# Side-chain choices in a nanobody against a DUF427 protein

The target is a DUF427 domain-containing protein.

Target sequence: MTSSGHRITIGPADGPVRVERDGEPVAESSRALALHETGCPVRLYLPPEDVRTDLLEPSATRTYCPFKGTASYWSLPGRPDAVWAYLDPKPEVAAIKGHFCFYGPDGT

Starting nanobody, numbered sequentially rather than by an antibody scheme: QVQLVETGGGLVQPGGSLRLSCTASGYTSDNHADNWVRQAPGKGLEWLSGIEISDGTTYYVDSVKGRFTISRDNAKNTLYLQMNSLQPDDTAVYFCARSAVSHDIFEFQYWGQGTQVTVSS

Co-folded model of the target and the binder:
């Protein structure tokens, strides 16, 4: 049995989430999930139905998290790799499958 | 780009110690975090420890806390893992990995090639 100093919790976001970039609405959701992770800022994961996926350009960038799985990335206009999602997440975080998460306007 | 190279692996007896090094080249940002991850034969990747480049904050999985120490020499752009009290279950390939963003220290974009650690009598 392994023990970890790492924790993830997932629950509903505190309220509606709106994402705009350069004055362009990108997403708006009342169903976003808030993911809390050790050592990380709270991340908001939005269901794909609430995102303007026509603005997303697929990227070849991939990252791996040992707790969440492989993240796929998309770019917004002028903002490379600004959006990610776990398309096949580890079971512990299955709730965020296919949900999009956005870096802030300053790349955070 | 970022390139990471691990050294310091080898064969050690149970109870022994090793220090792994990971030298980075290319772009380095205070927003990165460096991590050690291992993969035992036939197993998945297991995160062990991380360190934030900006302020040196460290994180450990409970199973190695007290035995392993992560540190970084910023002047040499070199990450270390001091491993003490090694046991056969520590046998694995050890990777250094660097995060894509500092706030999500467990999102690894850059990986070394790995160094083998074998603990056997």
């Amino acid at each position: 049995m392994t023990s970890s100093g790492h924790r993830i919790t997932i629950g509903p976001a505190d309220g509606p989430v709106r994402v705009e970039r350069d004055g362009e609405p990108v997403a708006e959701s009342s169903r976003a999930l808030a993911l809390h992770e050790t050592g990380c800022p709270v991340r908001l994961y939005l269901p794909p139905e609430d995102v303007r996926t026509d603005l997303l350009e697929p990227s070849a960038t991939r990252t791996y998290c040992p707790f969440k799985g492989t993240a796929s990335y998309w770019s917004l206009p002028g903002r490379p790799d600004a959006v990610w999602a776990y398309l096949d997440p580890k079971p512990e975080v299955a709730a965020i499958k296919g949900h999009f998460c956005f870096y802030g306007p300053d790349g955070t | 780009q970022v390139q990471l190279v691990e050294t310091g692996g080898g064969l050690v007896q149970p109870g022994g110690s090793l220090r792994l090094s990971c030298t980075a080249s290319g772009y380095t940002s205070d927003n990165h975090a460096d991590n050690w991850v291992r993969q035992a034969p036939g197993k998945g990747l297991e995160w062990l420890s991380g360190i934030e480049i900006s302020d040196g904050t460290t994180y450990y999985v409970d199973s190695v806390k007290g035995r392993f120490t992560i540190s970084r020499d910023n002047a040499k752009n070199t990450l270390y893992l001091q491993m003490n009290s090694l046991q056969p279950d520590d046998t694995a390939v050890y990777f250094c990995a660097r995060s894509a963003v500092s706030h999500d220290i467990f999102e690894f974009q850059y990986w070394g090639q790995g160094t083998q650690v074998t603990v056997s009598s």

All structures and binding changes described here are computational predictions, not experimental observations.

## Variant 1: p.Glu107Arg

After p.Glu107Arg in CDR3, the binder likely binds about as before. Glutamate forms a salt bridge with target Lys68 and hydrogen bonds to Thr63 and Tyr86. Arginine instead hydrogen-bonds to target Tyr73 and Tyr103 and rests against Trp84 and Tyr103, but approaches the like-charged Arg43. Binder Phe106 also loses contact with target Cys40. Gains and losses seem to cancel, and the starting design remains the incumbent.

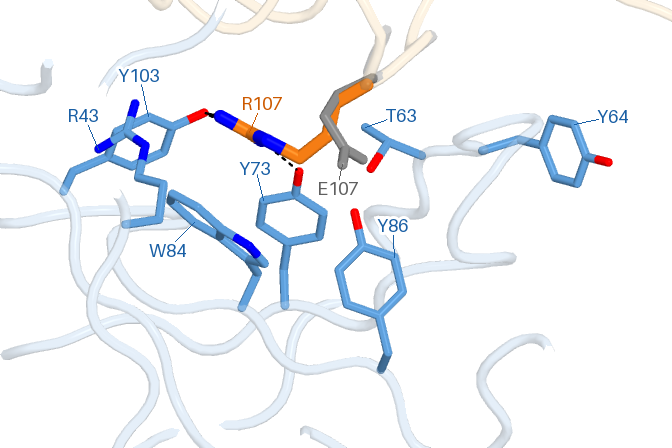
The p.Glu107Arg site, with the old side chain gray, the new one orange, and target residues including Arg43, Tyr73 and Tyr103 blue. Throughout, dashed lines are the polar contacts of just the one model drawn; the description keeps to bonds found in a majority of the models.

## Variant 2: p.Phe106Tyr

With p.Phe106Tyr in CDR3, the modelled interface is likely better than the incumbent's. Both rings lie against target His6, Glu37, Cys40 and Phe67, but tyrosine adds a hydrogen bond to the Thr38 backbone. This apparently outweighs changes at binder Glu107, which loses its bond to target Thr63 and nears the like-charged Glu37. The mutation is carried forward.

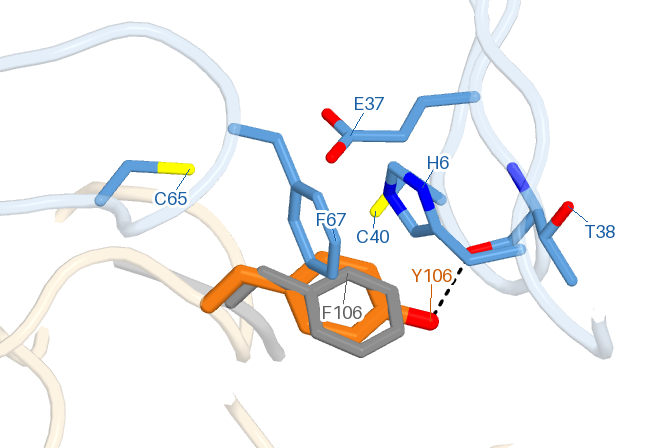
Mutation p.Phe106Tyr among target His6, Glu37, Thr38, Cys40 and Phe67.

## Variant 3: p.Glu52Phe

Against the incumbent, p.Glu52Phe in CDR2 is predicted to give a poorer binder. Glutamate has no persistent target contact, and phenylalanine only grazes target Gly39, while binder Asp62 loses a backbone hydrogen bond to target Ser4. The hydrophobic ring probably finds too little surface to bury against. Glu52 stays.

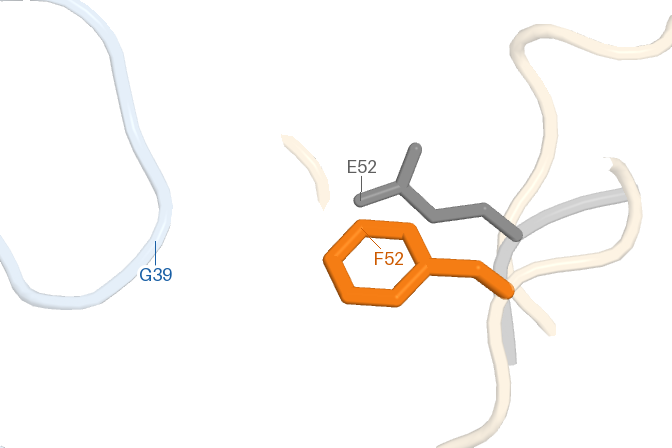
Mutation p.Glu52Phe beside target Gly39.

## Variant 4: p.His103Gly

After p.His103Gly in CDR3, the binder is expected to bind far more loosely. Histidine hydrogen-bonds to target Tyr73 and Trp84 and leans on Trp84 and Tyr86; with glycine, no reliable binding arrangement emerges. In this sequence context, the loop apparently cannot compensate for the missing side chain. The incumbent stands.

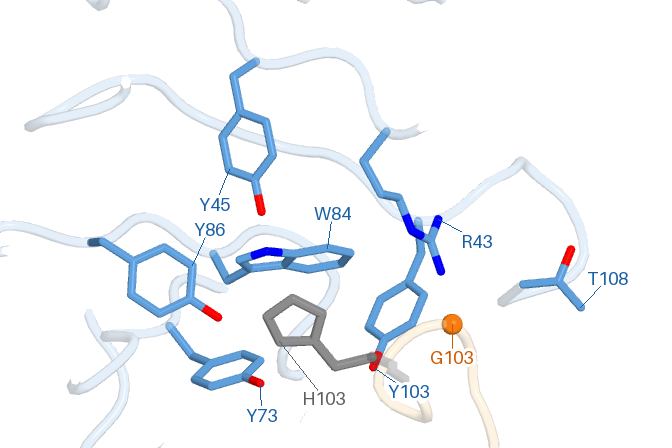
Mutation p.His103Gly with target Tyr73, Trp84 and Tyr86.

## Variant 5: p.Phe108Ile

The computed interface for p.Phe108Ile in CDR3 is likely much worse than the incumbent's. Phenylalanine sits against target Pro66 while its backbone hydrogen-bonds to that of Tyr64. The isoleucine variant cannot be placed with confidence. Aromatic faces pair well with proline rings, so hydrophobicity alone may be insufficient. Phe108 is retained.

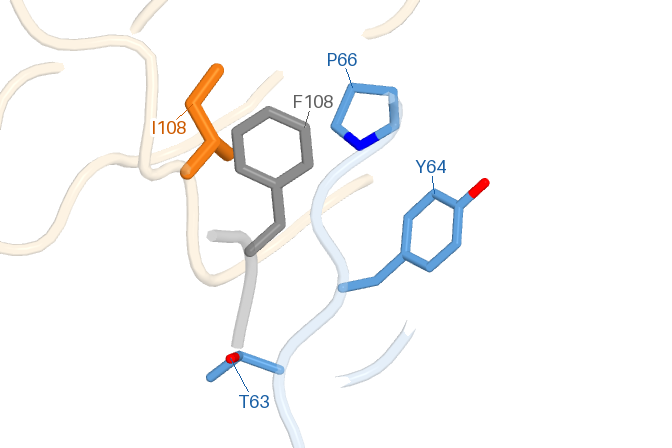
Mutation p.Phe108Ile near target Thr63, Tyr64 and Pro66.

## Variant 6: p.Phe108Val

Relative to the incumbent, p.Phe108Val is predicted to make a far poorer binder. The contacts with target Tyr64 and Pro66 give way to an uncertain complex. Valine, smaller still, presumably cannot replace the ring packing that may steady the backbone hydrogen bond. It is set aside.

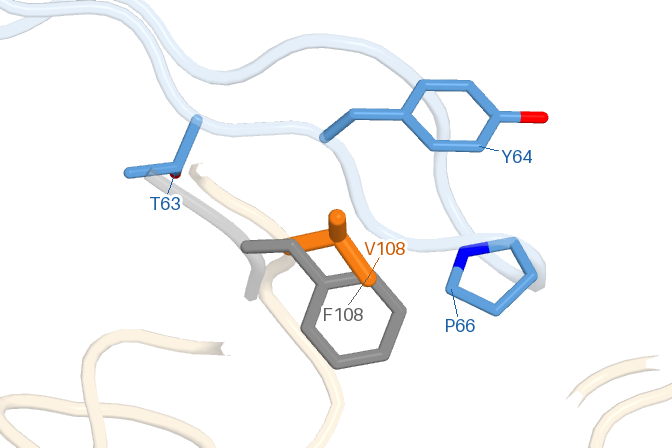
Target Thr63, Tyr64 and Pro66 around p.Phe108Val.

## Variant 7: p.Ala100His

After p.Ala100His in CDR3, predicted binding is much weaker. Alanine only brushes target Thr63 and Tyr73, yet histidine leaves the binder without a dependable orientation. Light contact need not mean spare room, and the bulkier residue may disturb the loop's fit. Ala100 stays.

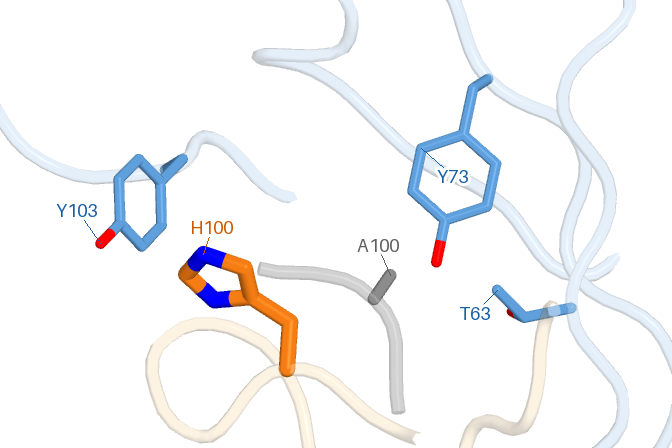
The p.Ala100His variant laid onto the earlier design's pose, with target Thr63, Tyr73 and Tyr103.

## Variant 8: p.Tyr106Val

With p.Tyr106Val, the modelled interface likely falls far below the incumbent's. Tyrosine spans target His6, Glu37, Cys40 and Phe67 and bonds to the Thr38 backbone, whereas valine yields no trustworthy complex. The loss of both ring and hydroxyl is a plausible cause. Tyr106 is kept.

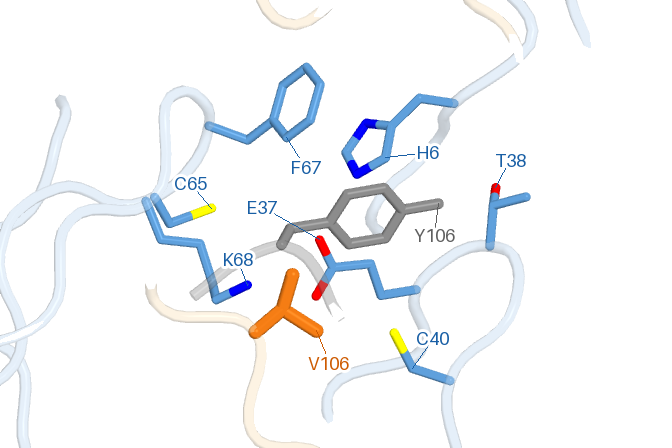
The p.Tyr106Val variant superimposed on the earlier design's pose, with target His6, Glu37, Thr38 and Phe67.

## Variant 9: p.Val101Asp

Against the incumbent, p.Val101Asp in CDR3 is predicted to give a better binder. Either residue merely skims target Tyr103, and binder His103 loses its packing against target Tyr86, so the contacts do not explain the gain. Aspartate may suit an exposed position or alter the loop's preferred shape. It joins Tyr106 in the incumbent.

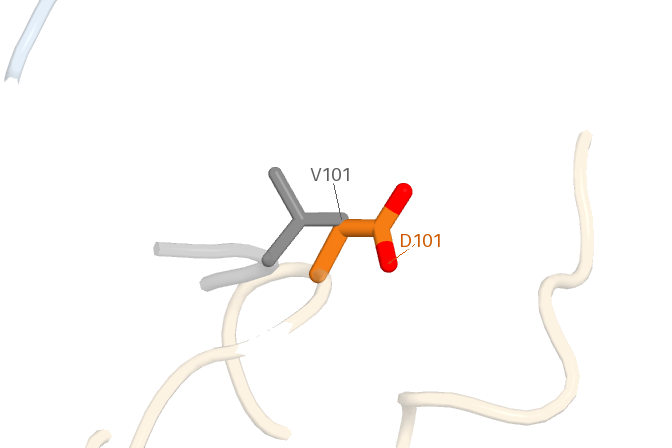
Mutation p.Val101Asp, with no target residue near enough to draw.

## Variant 10: p.His103Gly

After p.His103Gly, now made alongside Asp101, the binder is expected to bind more tightly. Here histidine hydrogen-bonds to target Tyr73 and rests on Tyr73 and Trp84, while glycine only grazes target Arg43, Trp84 and Tyr103. Its neighbours gain, however. Binder Ser102 hydrogen-bonds through its backbone to target Tyr73 and also bonds to the backbone of target Asp81, and binder Asp104 settles against target Arg43.

Glycine may let the loop reseat itself. Only Asp101 distinguishes this sequence from variant 4, so one nearby residue reverses the mutation's predicted effect. Gly103 is carried forward.

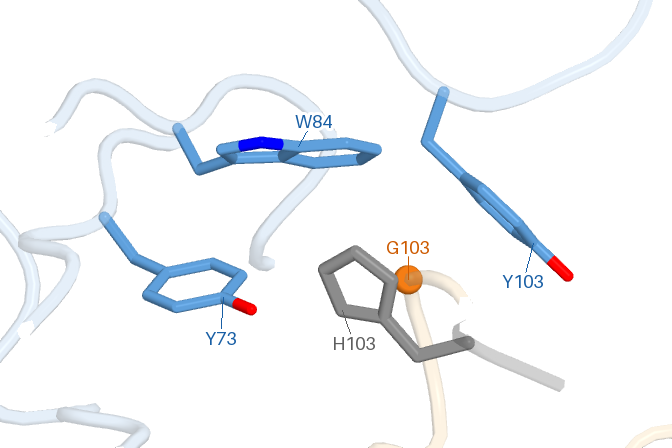
Mutation p.His103Gly with target Tyr73, Trp84 and Tyr103.

## Variant 11: p.Glu52Phe

The computed interface for p.Glu52Phe is likely worse than that of the updated incumbent. Both side chains make only glancing contact with target Gly39. As before, the ring seems to gain nothing that repays replacing a readily solvated charge. Glu52 remains.

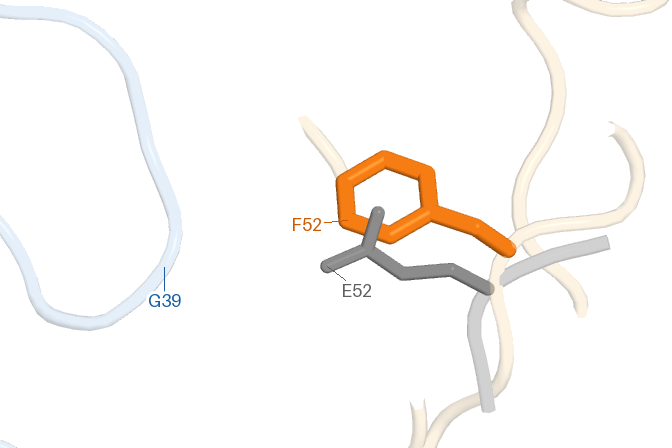
Target Gly39 next to p.Glu52Phe.

## Variant 12: p.Phe108Asn

Compared with the incumbent, p.Phe108Asn is predicted to leave a far poorer binder. Phenylalanine engages target Tyr64 and Pro66, but asparagine gives no well-defined complex. A polar replacement thus fares like the aliphatic ones, suggesting that their shared defect is the missing ring. Phe108 stays.

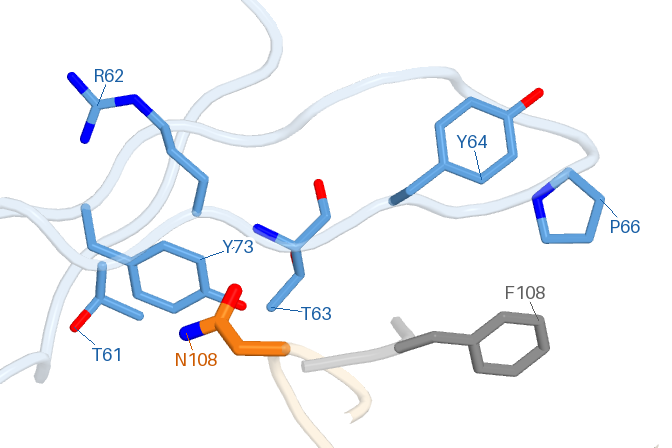
The p.Phe108Asn variant overlaid on the earlier design's pose, with target Thr63, Tyr64 and Pro66.

## Variant 13: p.Ala100Arg

After p.Ala100Arg, the modelled binder likely binds more loosely. Arginine turns alanine's light contact with target Thr63 and Tyr73 into packing and hydrogen-bonds to the Asp81 backbone. Yet binder Ser102 loses its bonds to target Tyr73 and Asp81, and binder Asp104 its packing against target Arg43. The long side chain appears to gain contacts at its neighbours' expense, and alanine is retained.

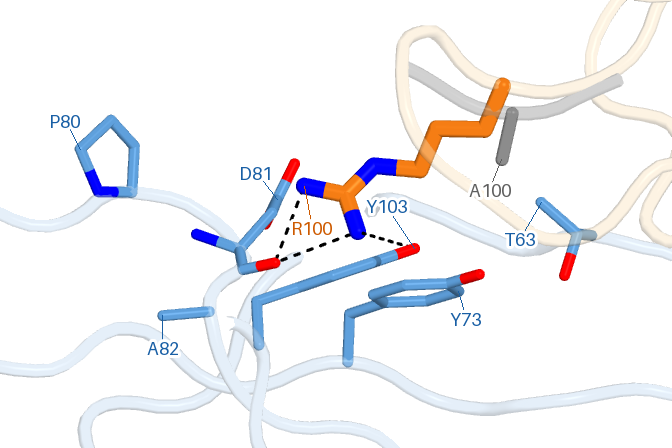
Mutation p.Ala100Arg among target Thr63, Tyr73 and Asp81.

## Variant 14: p.Asp104Ser

With p.Asp104Ser in CDR3, the predicted interface is likely worse than the incumbent's. Aspartate lies against target Cys40 and Arg43 and forms a salt bridge with the latter, despite the nearby negative Glu37. Serine keeps the Cys40 contact and hydrogen-bonds to Arg43, as the backbone of binder Gly103 now does too. These neutral partners apparently cannot match the charge pair. Asp104 is kept.

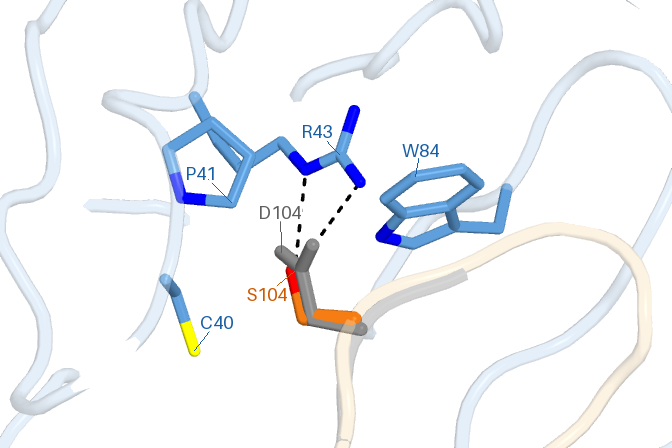
Mutation p.Asp104Ser with target Cys40, Pro41, Arg43 and Trp84.

## Variant 15: p.Gln109Ala

Against the incumbent, p.Gln109Ala in CDR3 is predicted to give a poorer binder. Glutamine rests against target Thr63, which alanine scarcely reaches. A new hydrogen bond from the backbone of binder Asp101 to target Tyr103 seems insufficient compensation. The incumbent is unchanged.

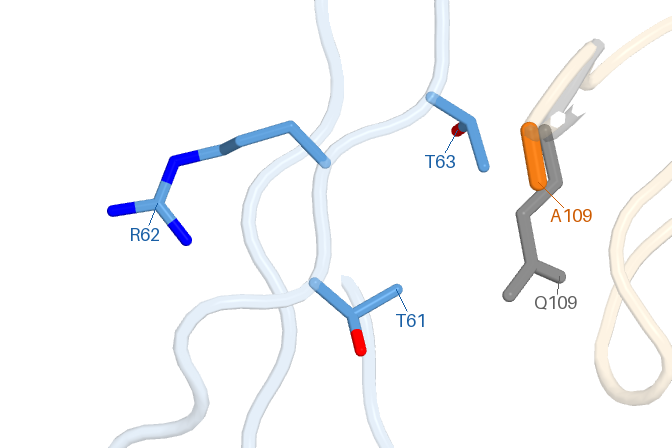
Mutation p.Gln109Ala beside target Thr61, Arg62 and Thr63.

## Variant 16: p.Tyr106Arg

After p.Tyr106Arg, binding is expected to be far looser. Tyrosine's site includes target Glu37, a possible partner for a positive charge, yet arginine produces no reliable placement. As with valine, the surface formed by target His6, Cys40 and Phe67 appears to need an aromatic ring. Tyr106 remains.

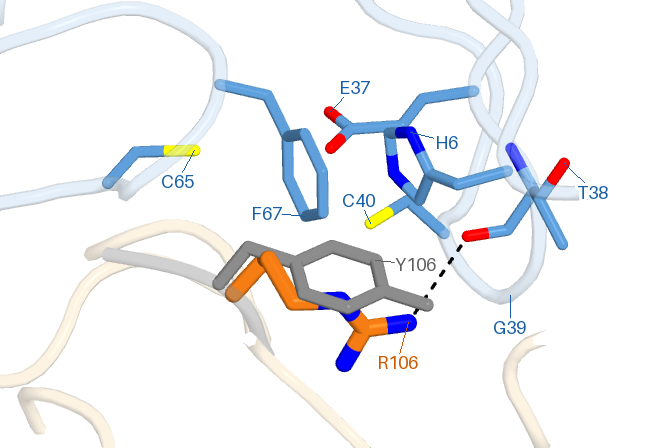
Target His6, Glu37, Cys40 and Phe67 around p.Tyr106Arg.

## Variant 17: p.Gln109Ser

The modelled interface for p.Gln109Ser is likely far worse than the incumbent's. Glutamine contacts target Thr63, whereas with serine the binding geometry is uncertain. Serine, like alanine, is probably too short, though the contacts do not explain its larger penalty. Gln109 stays.

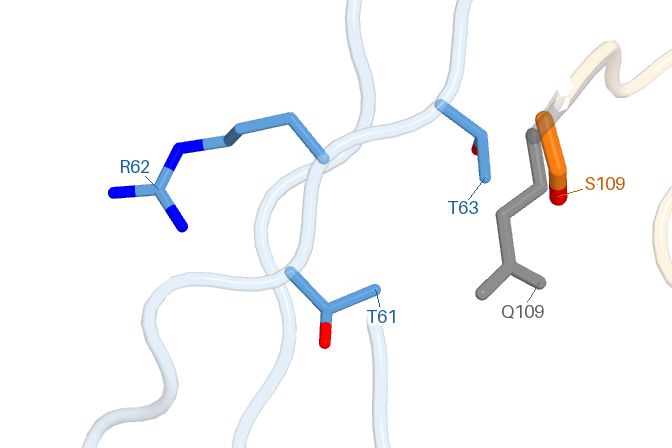
Mutation p.Gln109Ser near target Thr61, Arg62 and Thr63.

## The resulting design

The best design is variant 10, carrying p.Val101Asp + p.His103Gly + p.Phe106Tyr. It is predicted to bind far better than the starting nanobody, and its interface is modelled with confidence.

Final sequence: QVQLVETGGGLVQPGGSLRLSCTASGYTSDNHADNWVRQAPGKGLEWLSGIEISDGTTYYVDSVKGRFTISRDNAKNTLYLQMNSLQPDDTAVYFCARSADSGDIYEFQYWGQGTQVTVSS

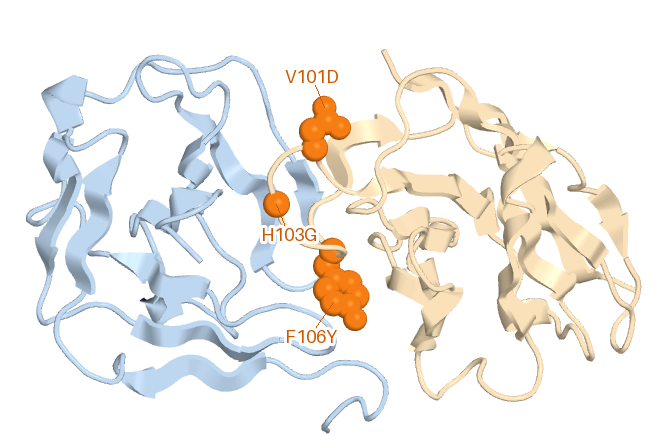
The whole final complex, with the target pale blue, the binder pale orange, and side chains that differ from the start as orange spheres.

## What this target wants from a binder

The predictions favor an interface led by CDR3, with aromatic residues at binder positions 106 and 108. Tyrosine suits 106, combining ring packing with a hydrogen bond to the backbone of target Thr38, and phenylalanine suits 108, against target Pro66. Aspartate is preferred at binder position 104, opposite target Arg43, and glutamine at 109, where it reaches target Thr63. Binder Glu107 pairs with target Lys68, although arginine does about as well in the starting background.

Around this core, binder Leu45 and Trp111 meet target Tyr64, binder Trp47 covers target Pro66 and Phe67, binder Tyr59 lies against target Thr38 and Gly39, and binder Asp62 hydrogen-bonds to target Ser4. No variant tests these positions.

The predictions also favor a small residue at binder position 100, aspartate at 101 and, given that aspartate, glycine at 103, a combination in which binder Ser102 bonds to target Tyr73 and Asp81. In the binder, they disfavor bulk at 100, phenylalanine at 52, glycine at 103 alongside Val101, loss of the charge at 104, shortening at 109, and removal of the ring at 106 or 108.